# Swapping residues in a minibinder against a YCII-related protein

The target is a YCII-related domain-containing protein from Actinomycetes.

Target sequence: MLRVHYTGTEADSAPYTAAHVDYLRRHHADGTFLLSGQTVPSEDGGVIVACGVDRDTAEAIAAQDPFVVAGVARYEITTVAAGRAHPGLADILAARSTTRA

Starting minibinder: SEEEEEEEEEETEEERKEALMTSYSAIFEKLAKNNMLDSKEVKYIHANPFAQLGISDAELDRILKRNGGKLSAKEFKALLRKVLASQ

Folding the sequences together gives this model.
Amino acid sequence: MLRVHYTGTEADSAPYTAAHVDYLRRHHADGTFLLSGQTVPSEDGGVIVACGVDRDTAEAIAAQDPFVVAGVARYEITTVAAGRAHPGLADILAARSTTRA
Amino acid sequence: SEEEEEEEEEETEEERKEALMTSYSAIFEKLAKNNMLDSKEVKYIHANPFAQLGISDAELDRILKRNGGKLSAKEFKALLRKVLASQ
């Protein structure tokens, strides 16, 4: 799980939003990001559910976020062992676990 | 209404590319010193946005060498426009 925090205000990120959305779109397309969204309320930042990558790779991916490059956001990364999941999500998670022994 | 749909779709793509130009230009301004990015800064940006836009490391190195190891805001925007147009 990638928890995204604004370093200042949400409004500080506005100039970089198009690049940030483009970054999210690419990682959704490659299957690394299963979900991305703003918190409610949106001022609290965002959440990304990533899968199929180890911690070092997740850190590298997070550092590539245009929000991080611009210094308007920071990531907090939590590695989660999937215990229970909705059957549809479980199938997706199983398909993505090819890199683990 | 076909023309409106085509203009709407083309306008959306044009809007997306313009928004990307604006966003990456703002990142340049955030990182640049004296309106210049040095080779380390350009490679940092390249690892994040330009690698995904289809420029190889070798092509970027050639551009930097030709420009004395730095890019101005104008040179960066010109490069970015060229890359986005090829998409």
């Amino acid at each position: 799980m990638l928890r995204v925090h604004y370093t200042g205000t949400e409004a500080d990120s506005a100039p970089y939003t198009a690049a940030h959305v483009d970054y999210l779109r690419r990682h959704h397309a490659d299957g690394t990001f299963l979900l991305s969204g703003q918190t409610v309320p949106s001022e609290d930042g965002g959440v990304i559910v990533a899968c199929g990558v180890d911690r070092d790779t997740a850190e590298a991916i997070a550092a590539q976020d245009p929000f991080v490059v611009a210094g308007v956001a920071r990531y907090e990364i939590t590695t989660v062992a999937a215990g229970r999941a909705h059957p549809g999500l479980a199938d997706i998670l199983a398909a993505r676990s090819t890199t683990r022994a | 209404s076909e023309e409106e749909e085509e203009e709407e779709e083309e306008e959306t793509e044009e809007e997306r590319k313009e928004a990307l130009m604006t966003s990456y230009s703002a990142i340049f301004e955030k990182l640049a010193k004296n309106n210049m990015l040095d080779s380390k800064e350009v490679k940092y940006i390249h690892a994040n946005p330009f690698a995904q836009l289809g420029i190889s490391d070798a092509e970027l190195d050639r551009i930097l060498k030709r420009n004395g190891g730095k890019l101005s805001a104008k040179e960066f925007k010109a490069l970015l426009r060229k890359v986005l147009a090829s998409q």

Every structure and effect described here is a prediction, and none rests on a binding measurement.

## 1. S23Q + A26P + Y44K

The variant S23Q + A26P + Y44K is predicted to be deleterious. In the starting design, the binder's S23, in helix 1, hydrogen-bonds to the target backbone at P15, A18 and A19. Its A26 rests against target Y16, and its Y44, in helix 2, against target V69. The variant cannot be placed reliably on the target. Glutamine may crowd the serine site and proline may distort the helix, but no swap can be singled out. The starting design remains the current lead.

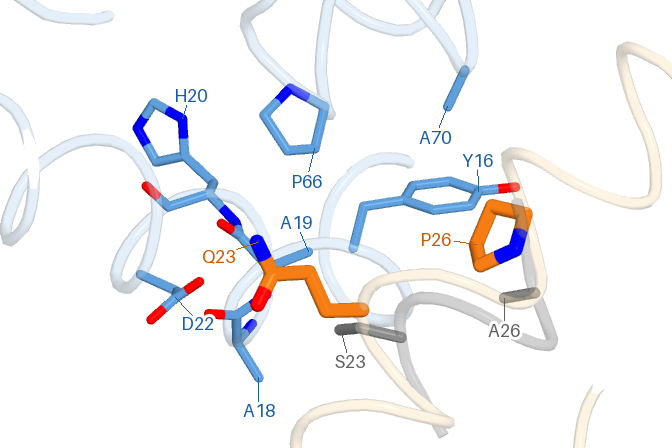
S23Q and A26P near target Y16, A18 and A19, with old side chains in gray, new ones in orange and target residues in blue. In every panel, a dashed line is a polar contact in that particular model; the discussion ignores those that don't recur across predictions.

## 2. A19E

A19→E is predicted to be deleterious. The binder's A19, in helix 1, only grazes target A18, yet with glutamate there the model finds no dependable binding mode. A longer, charged side chain may be hard to accommodate beside a target alanine that offers it no charged partner.

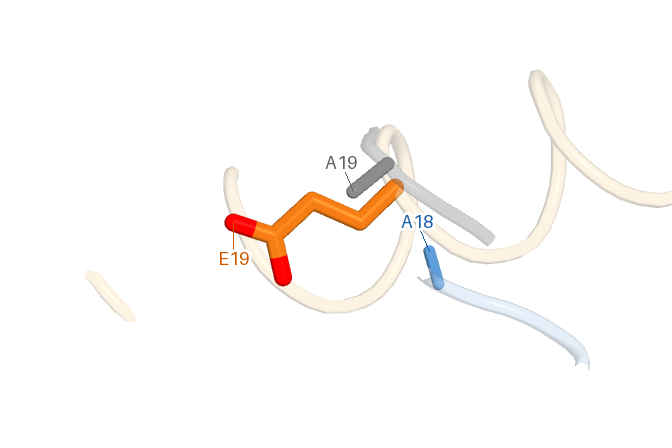
Binder swap A19→E beside target A18.

## 3. Q52P

For Q52→P, the predicted effect is deleterious. The binder's Q52, in helix 2, lies against target R26 and hydrogen-bonds to it. Proline cannot offer that side-chain bond, and the variant's placement becomes uncertain. This design may depend on a polar link to the arginine.

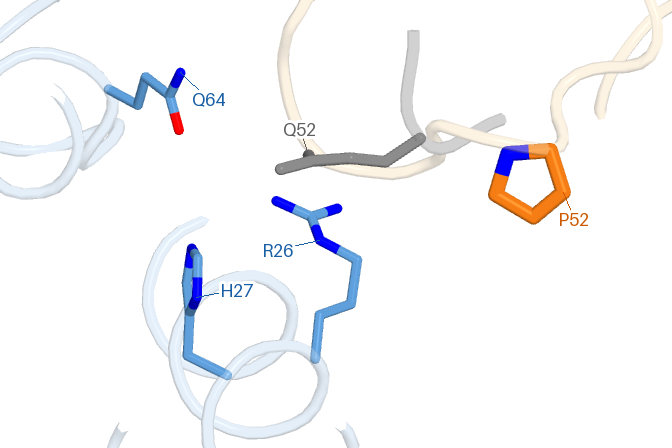
Binder swap Q52→P with target R26, H27 and Q64.

## 4. N48D

N48→D is predicted to be neutral. The binder's N48, in helix 2, brushes target R26 and Q64, while the similarly sized aspartate forms a salt bridge with R26. The bridge brings no net gain, perhaps because pairing charges costs them favorable contact with water. The current lead is unchanged.

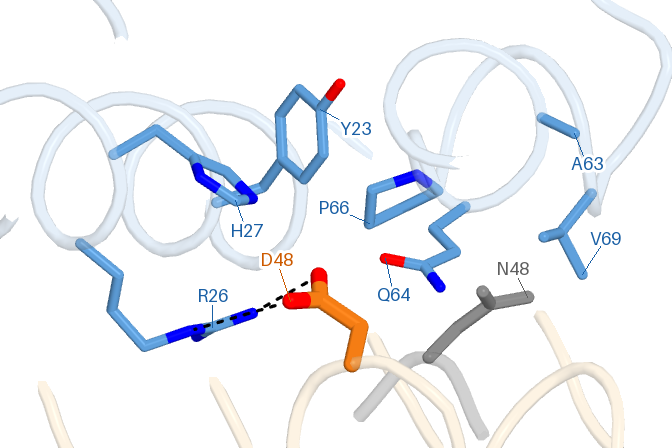
Binder swap N48→D near target R26, A63 and Q64.

## 5. Y24W + A26G + K30E

Together, Y24→W + A26→G + K30→E are predicted to be deleterious. These helix 1 residues of the binder originally touch target A19, Y16 and A70, respectively. After the swaps, no trustworthy complex emerges. Tryptophan adds bulk, glycine removes a methyl group and tends to loosen helices, and glutamate reverses a charge, so any of them could contribute.

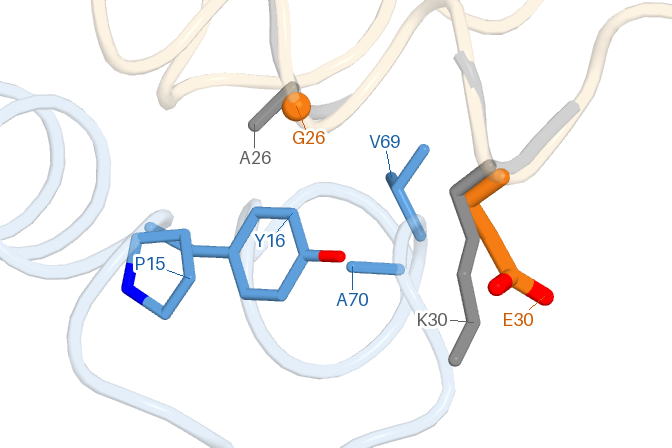
Binder swaps K30→E and A26→G with target P15, Y16, V69 and A70.

## 6. Q52E

The swap Q52→E is predicted to be neutral. The binder's glutamate still leans on target R26, with a salt bridge replacing glutamine's hydrogen bond. This looks like an even trade between side chains of similar shape, and the current lead keeps Q52.

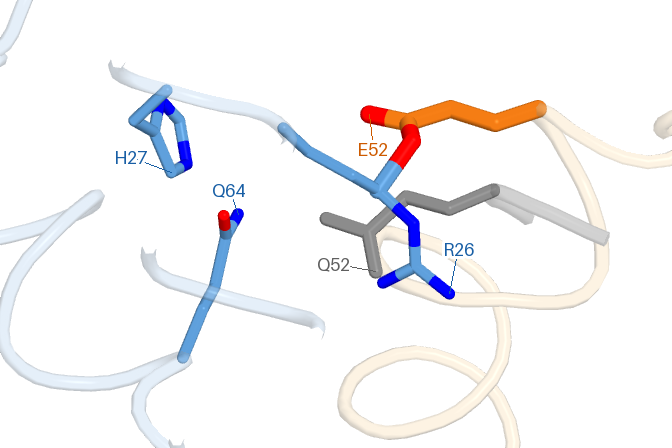
Binder swap Q52→E beside target R26, H27 and Q64.

## 7. N48I

A deleterious effect is predicted for N48→I. The binder's asparagine makes only light contact with target R26 and Q64, but isoleucine leaves the binding mode unresolved. Since aspartate is tolerated, a small polar group probably suits these polar neighbors better than a branched hydrocarbon.

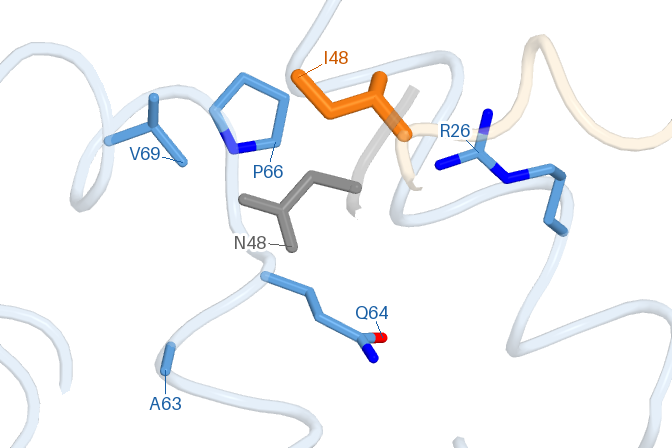
Binder swap N48→I near target R26, Q64 and V69.

## 8. R16L

R16→L is predicted to be deleterious. The binder's R16, in helix 1, sits near target R25, and removing one of two neighboring positive charges might seem helpful. With leucine, however, the binder has no well-defined position. The acidic target D22 is also nearby, so the arginine may supply an attraction that outweighs the repulsion.

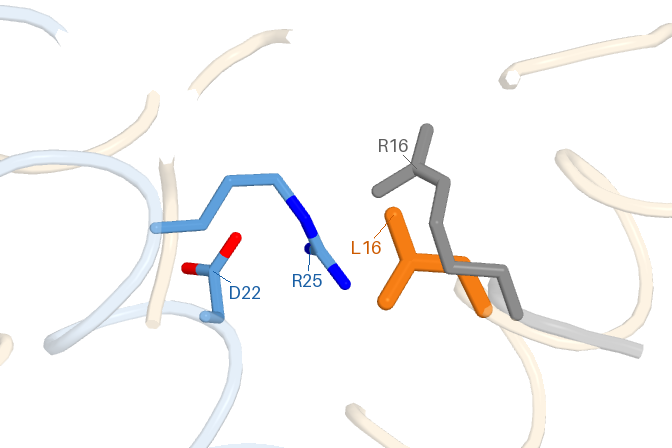
Binder swap R16→L with target D22 and R25.

## 9. R16N

R16→N is predicted to be deleterious as well. Asparagine removes the binder's positive charge near target R25 while staying polar, and again no reliable complex forms. Taken with the leucine result, this suggests that position 16 needs arginine's charge or reach, and that polarity alone is insufficient.

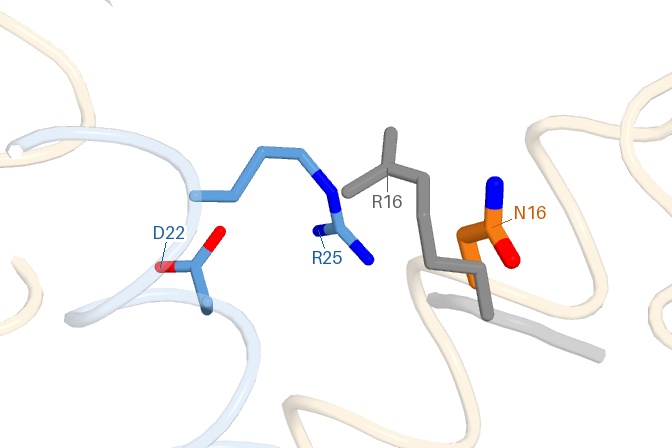
Binder swap R16→N with target D22 and R25.

## 10. A26Y + I27F + A47T

The combination A26→Y + I27→F + A47→T is predicted to be deleterious. In the binder's helix 1, A26 meets target Y16, and I27 nestles against Y16 and P66. Binder A47, in helix 2, skims target Q64. All the replacements are larger, and the variant cannot be positioned with confidence. Crowding around target Y16 is plausible, though the swaps are not tested separately.

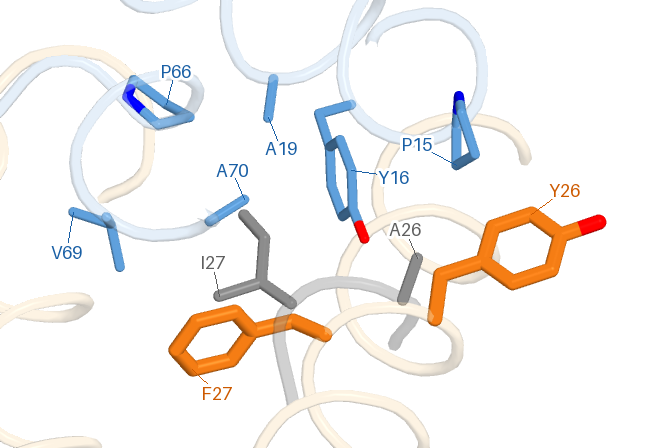
Binder swaps I27→F and A26→Y around target Y16, P66 and A70.

## 11. E4L + N48L + P49L

E4→L + N48→L + P49→L is predicted to be strongly beneficial. In the binder's helix 2, N48 and P49 previously made only glancing contacts, both with target R26 and N48 also with Q64. Now L48 presses against target Q64 and V69, and L49 against V69, while binder Y44 loses its contact with that valine. Position 4, in helix 1, has no lasting target contact before or after.

Covering the hydrophobic valine with leucine may help, and replacing proline may steady helix 2, but this variant cannot apportion the credit. It becomes the current lead.

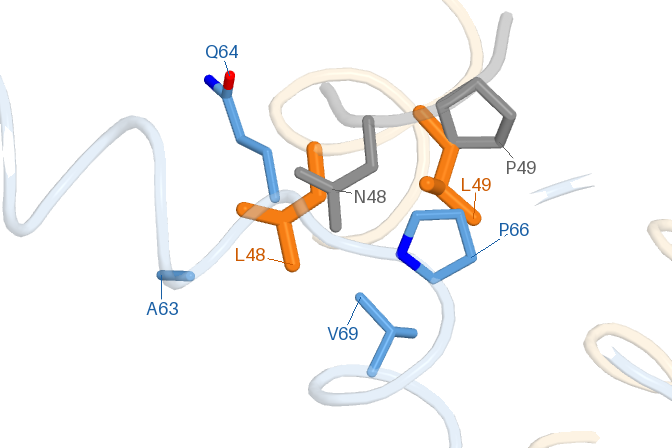
Binder swaps N48→L and P49→L with target A63, Q64, P66 and V69.

## 12. S23Y

S23→Y is predicted to be strongly deleterious. In the current lead, the binder's S23 hydrogen-bonds to the target backbone at P15, Y16 and A19 and fits against A18 and A19. With tyrosine, no credible binding mode remains. Tyrosine also has a hydroxyl, but carries it at the end of a large ring that probably cannot fit so close to the target's main chain.

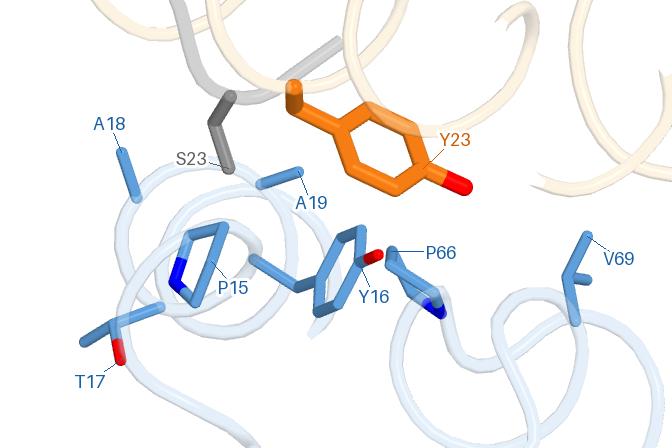
Binder swap S23→Y beside target residues P15 to A19.

## 13. Q52P

On the current lead, Q52→P is predicted to be neutral. The binder's Q52 contacts target R26 and hydrogen-bonds to both R26 and Q64, whereas proline only brushes them. Elsewhere, binder R16 gains a salt bridge with target D22, and binder S23 gains contact with target Y16.

The same swap is deleterious in the starting design, so its cost depends on context. The new contacts may compensate, or the improved interface may rely less on position 52. Q52 is retained.

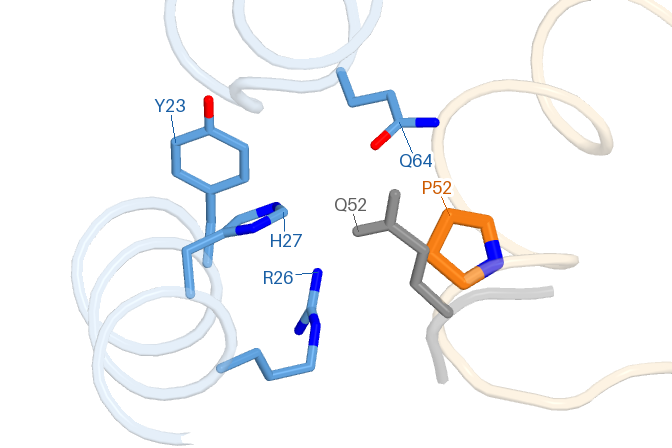
Binder swap Q52→P near target Y23, R26 and Q64.

## 14. L48N

Restoring asparagine with L48→N is predicted to be beneficial. The binder's L48 sits firmly against target Q64 and V69, while N48 touches A63, Q64 and V69 only lightly. The contacts alone do not explain the gain, although it agrees with the preference for a small polar residue suggested by variants 4 and 7.

The leucine at 48 is therefore unnecessary for the improvement in variant 11, which points to E4→L, P49→L or both. This variant is the new current lead, with L4 and L49 carried forward.

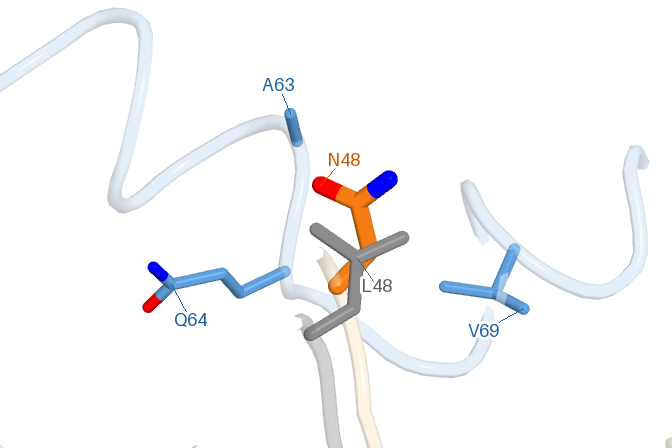
Binder swap L48→N with target A63, Q64 and V69.

## 15. Y44R

Y44→R is predicted to be beneficial. In the current lead, the binder's Y44 again rests on target V69. Arginine makes no persistent target contact, and the binder shifts its position. No new bond from the arginine explains the gain, but releasing the ring may let the helices settle more favorably. R44 joins L4 and L49 in the current lead.

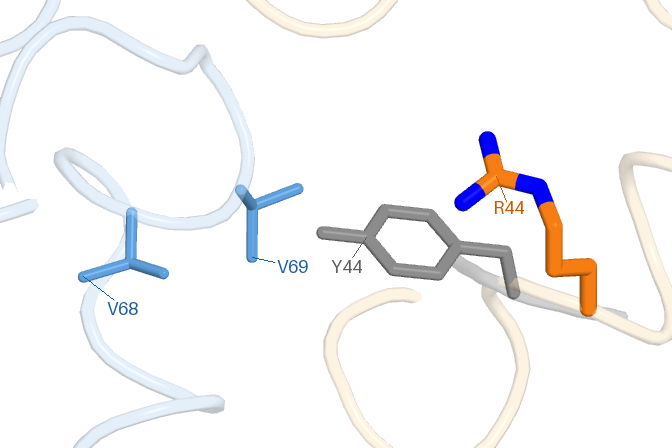
Binder swap Y44→R near target V68 and V69.

## 16. K30E

On its own, K30→E is predicted to be strongly deleterious. The binder's K30, in helix 1, now hydrogen-bonds to the backbone of target A70, and the glutamate variant has no reliable placement. Lysine can donate a hydrogen bond to a backbone carbonyl, whereas a negatively charged glutamate cannot and may be repelled. This swap could also have contributed to the result of variant 5.

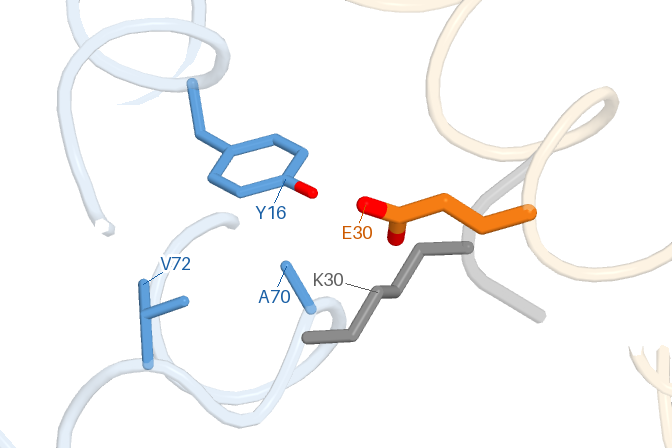
Binder swap K30→E with target Y16, A70 and V72.

## 17. E8V + E11M + K43R

The prediction for E8→V + E11→M + K43→R is strongly deleterious. None of the original binder residues, E8 and E11 in helix 1 or K43 in helix 2, holds a steady target contact. Afterward, V8 grazes target R25, while M11 and R43 remain unengaged. The binder moves, and its Q52 comes to lie against target R26.

These contacts do not account for so large a loss. Removing two negative charges might alter the binder's helix stability or its long-range attraction to the target's arginines.

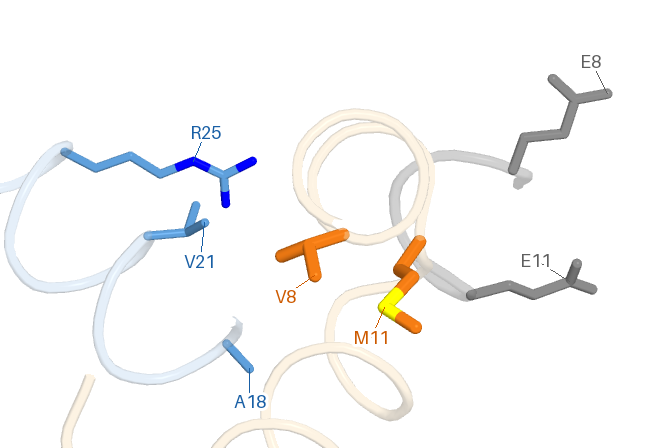
Binder swaps E8→V and E11→M with target A18, V21 and R25.

## 18. S23M

S23→M is predicted to be strongly deleterious. Methionine cannot reproduce the binder serine's hydrogen bonds to the target backbone at P15, Y16 and A19, and the complex is no longer modelled with confidence. Both a flexible chain and a rigid ring fare badly here, which suggests that the site needs serine's small size and closely held hydroxyl.

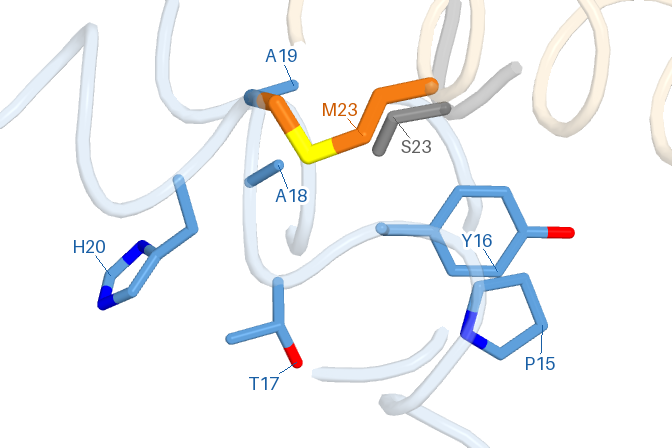
Binder swap S23→M beside target residues P15 to H20.

## 19. Y24F + K30L + Q52T

Y24→F + K30→L + Q52→T is predicted to be strongly deleterious. The binder's Y24 contacts target A19 and P66, but F24 keeps only A19. Binder L30 touches target A70 without lysine's backbone hydrogen bond. Binder Q52 lies against target Q64, whereas T52 merely skims R26, and the whole binder shifts. Each swap removes or shortens a polar group. Losing the lysine bond fits variant 16, but the individual shares remain unknown.

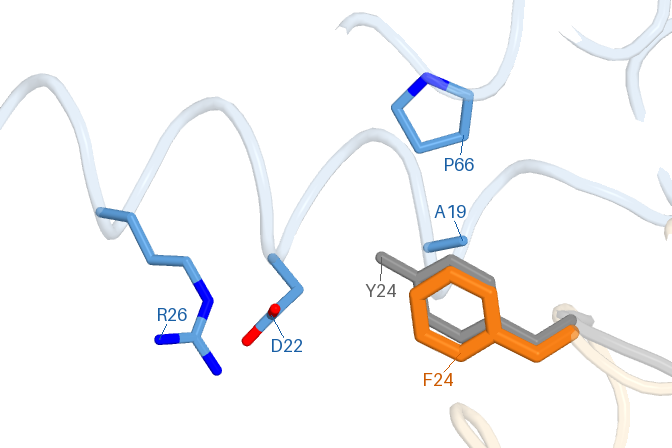
Binder swap Y24→F with target A19, D22, R26 and P66.

## What this target wants from a binder

The best design is variant 15, which differs from the start by E4→L + Y44→R + P49→L. Its interface is modelled with confidence, and it is predicted to be a large improvement on the start.

Final sequence: SEELEEEEEEETEEERKEALMTSYSAIFEKLAKNNMLDSKEVKRIHANLFAQLGISDAELDRILKRNGGKLSAKEFKALLRKVLASQ

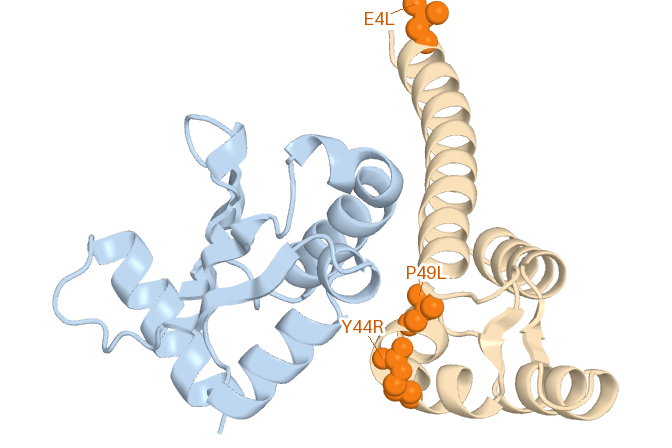
The final complex, with the target in pale blue, the binder in pale orange and side chains that differ from the start as orange spheres.

The predictions favor an interface carried mainly by the binder's helix 1. Its clearest needs are a small serine at 23, bonded to the target backbone at P15, Y16 and A19, and a lysine at 30, bonded to the backbone of target A70. Arginine is favored at 16, where it forms a salt bridge with target D22 despite the nearby R25.

Around these, binder L20 contacts target A18 and D22, Y24 contacts A19 and P66, A26 contacts Y16, and I27 contacts Y16 and P66. This close fit seems worth preserving, although L20 is never varied and the others change only in combinations.

In the binder's helix 2, the predictions favor a small polar residue at 48, where asparagine lies against target A63 and Q64. Glutamine at 52 also meets Q64, and that position is more tolerant, depending on context. Arginine is preferred to tyrosine at 44. The leucines at 4 and 49 are favored as a pair, but neither is among the final design's main contacts, so their benefit may be indirect.

The predictions argue against bulky residues at binder position 23, glutamate at 19 or 30, leucine or asparagine at 16, and hydrophobic residues at 48. They also call for care with charged residues outside the interface, and show that an added salt bridge or tighter local contact does not by itself make a better design.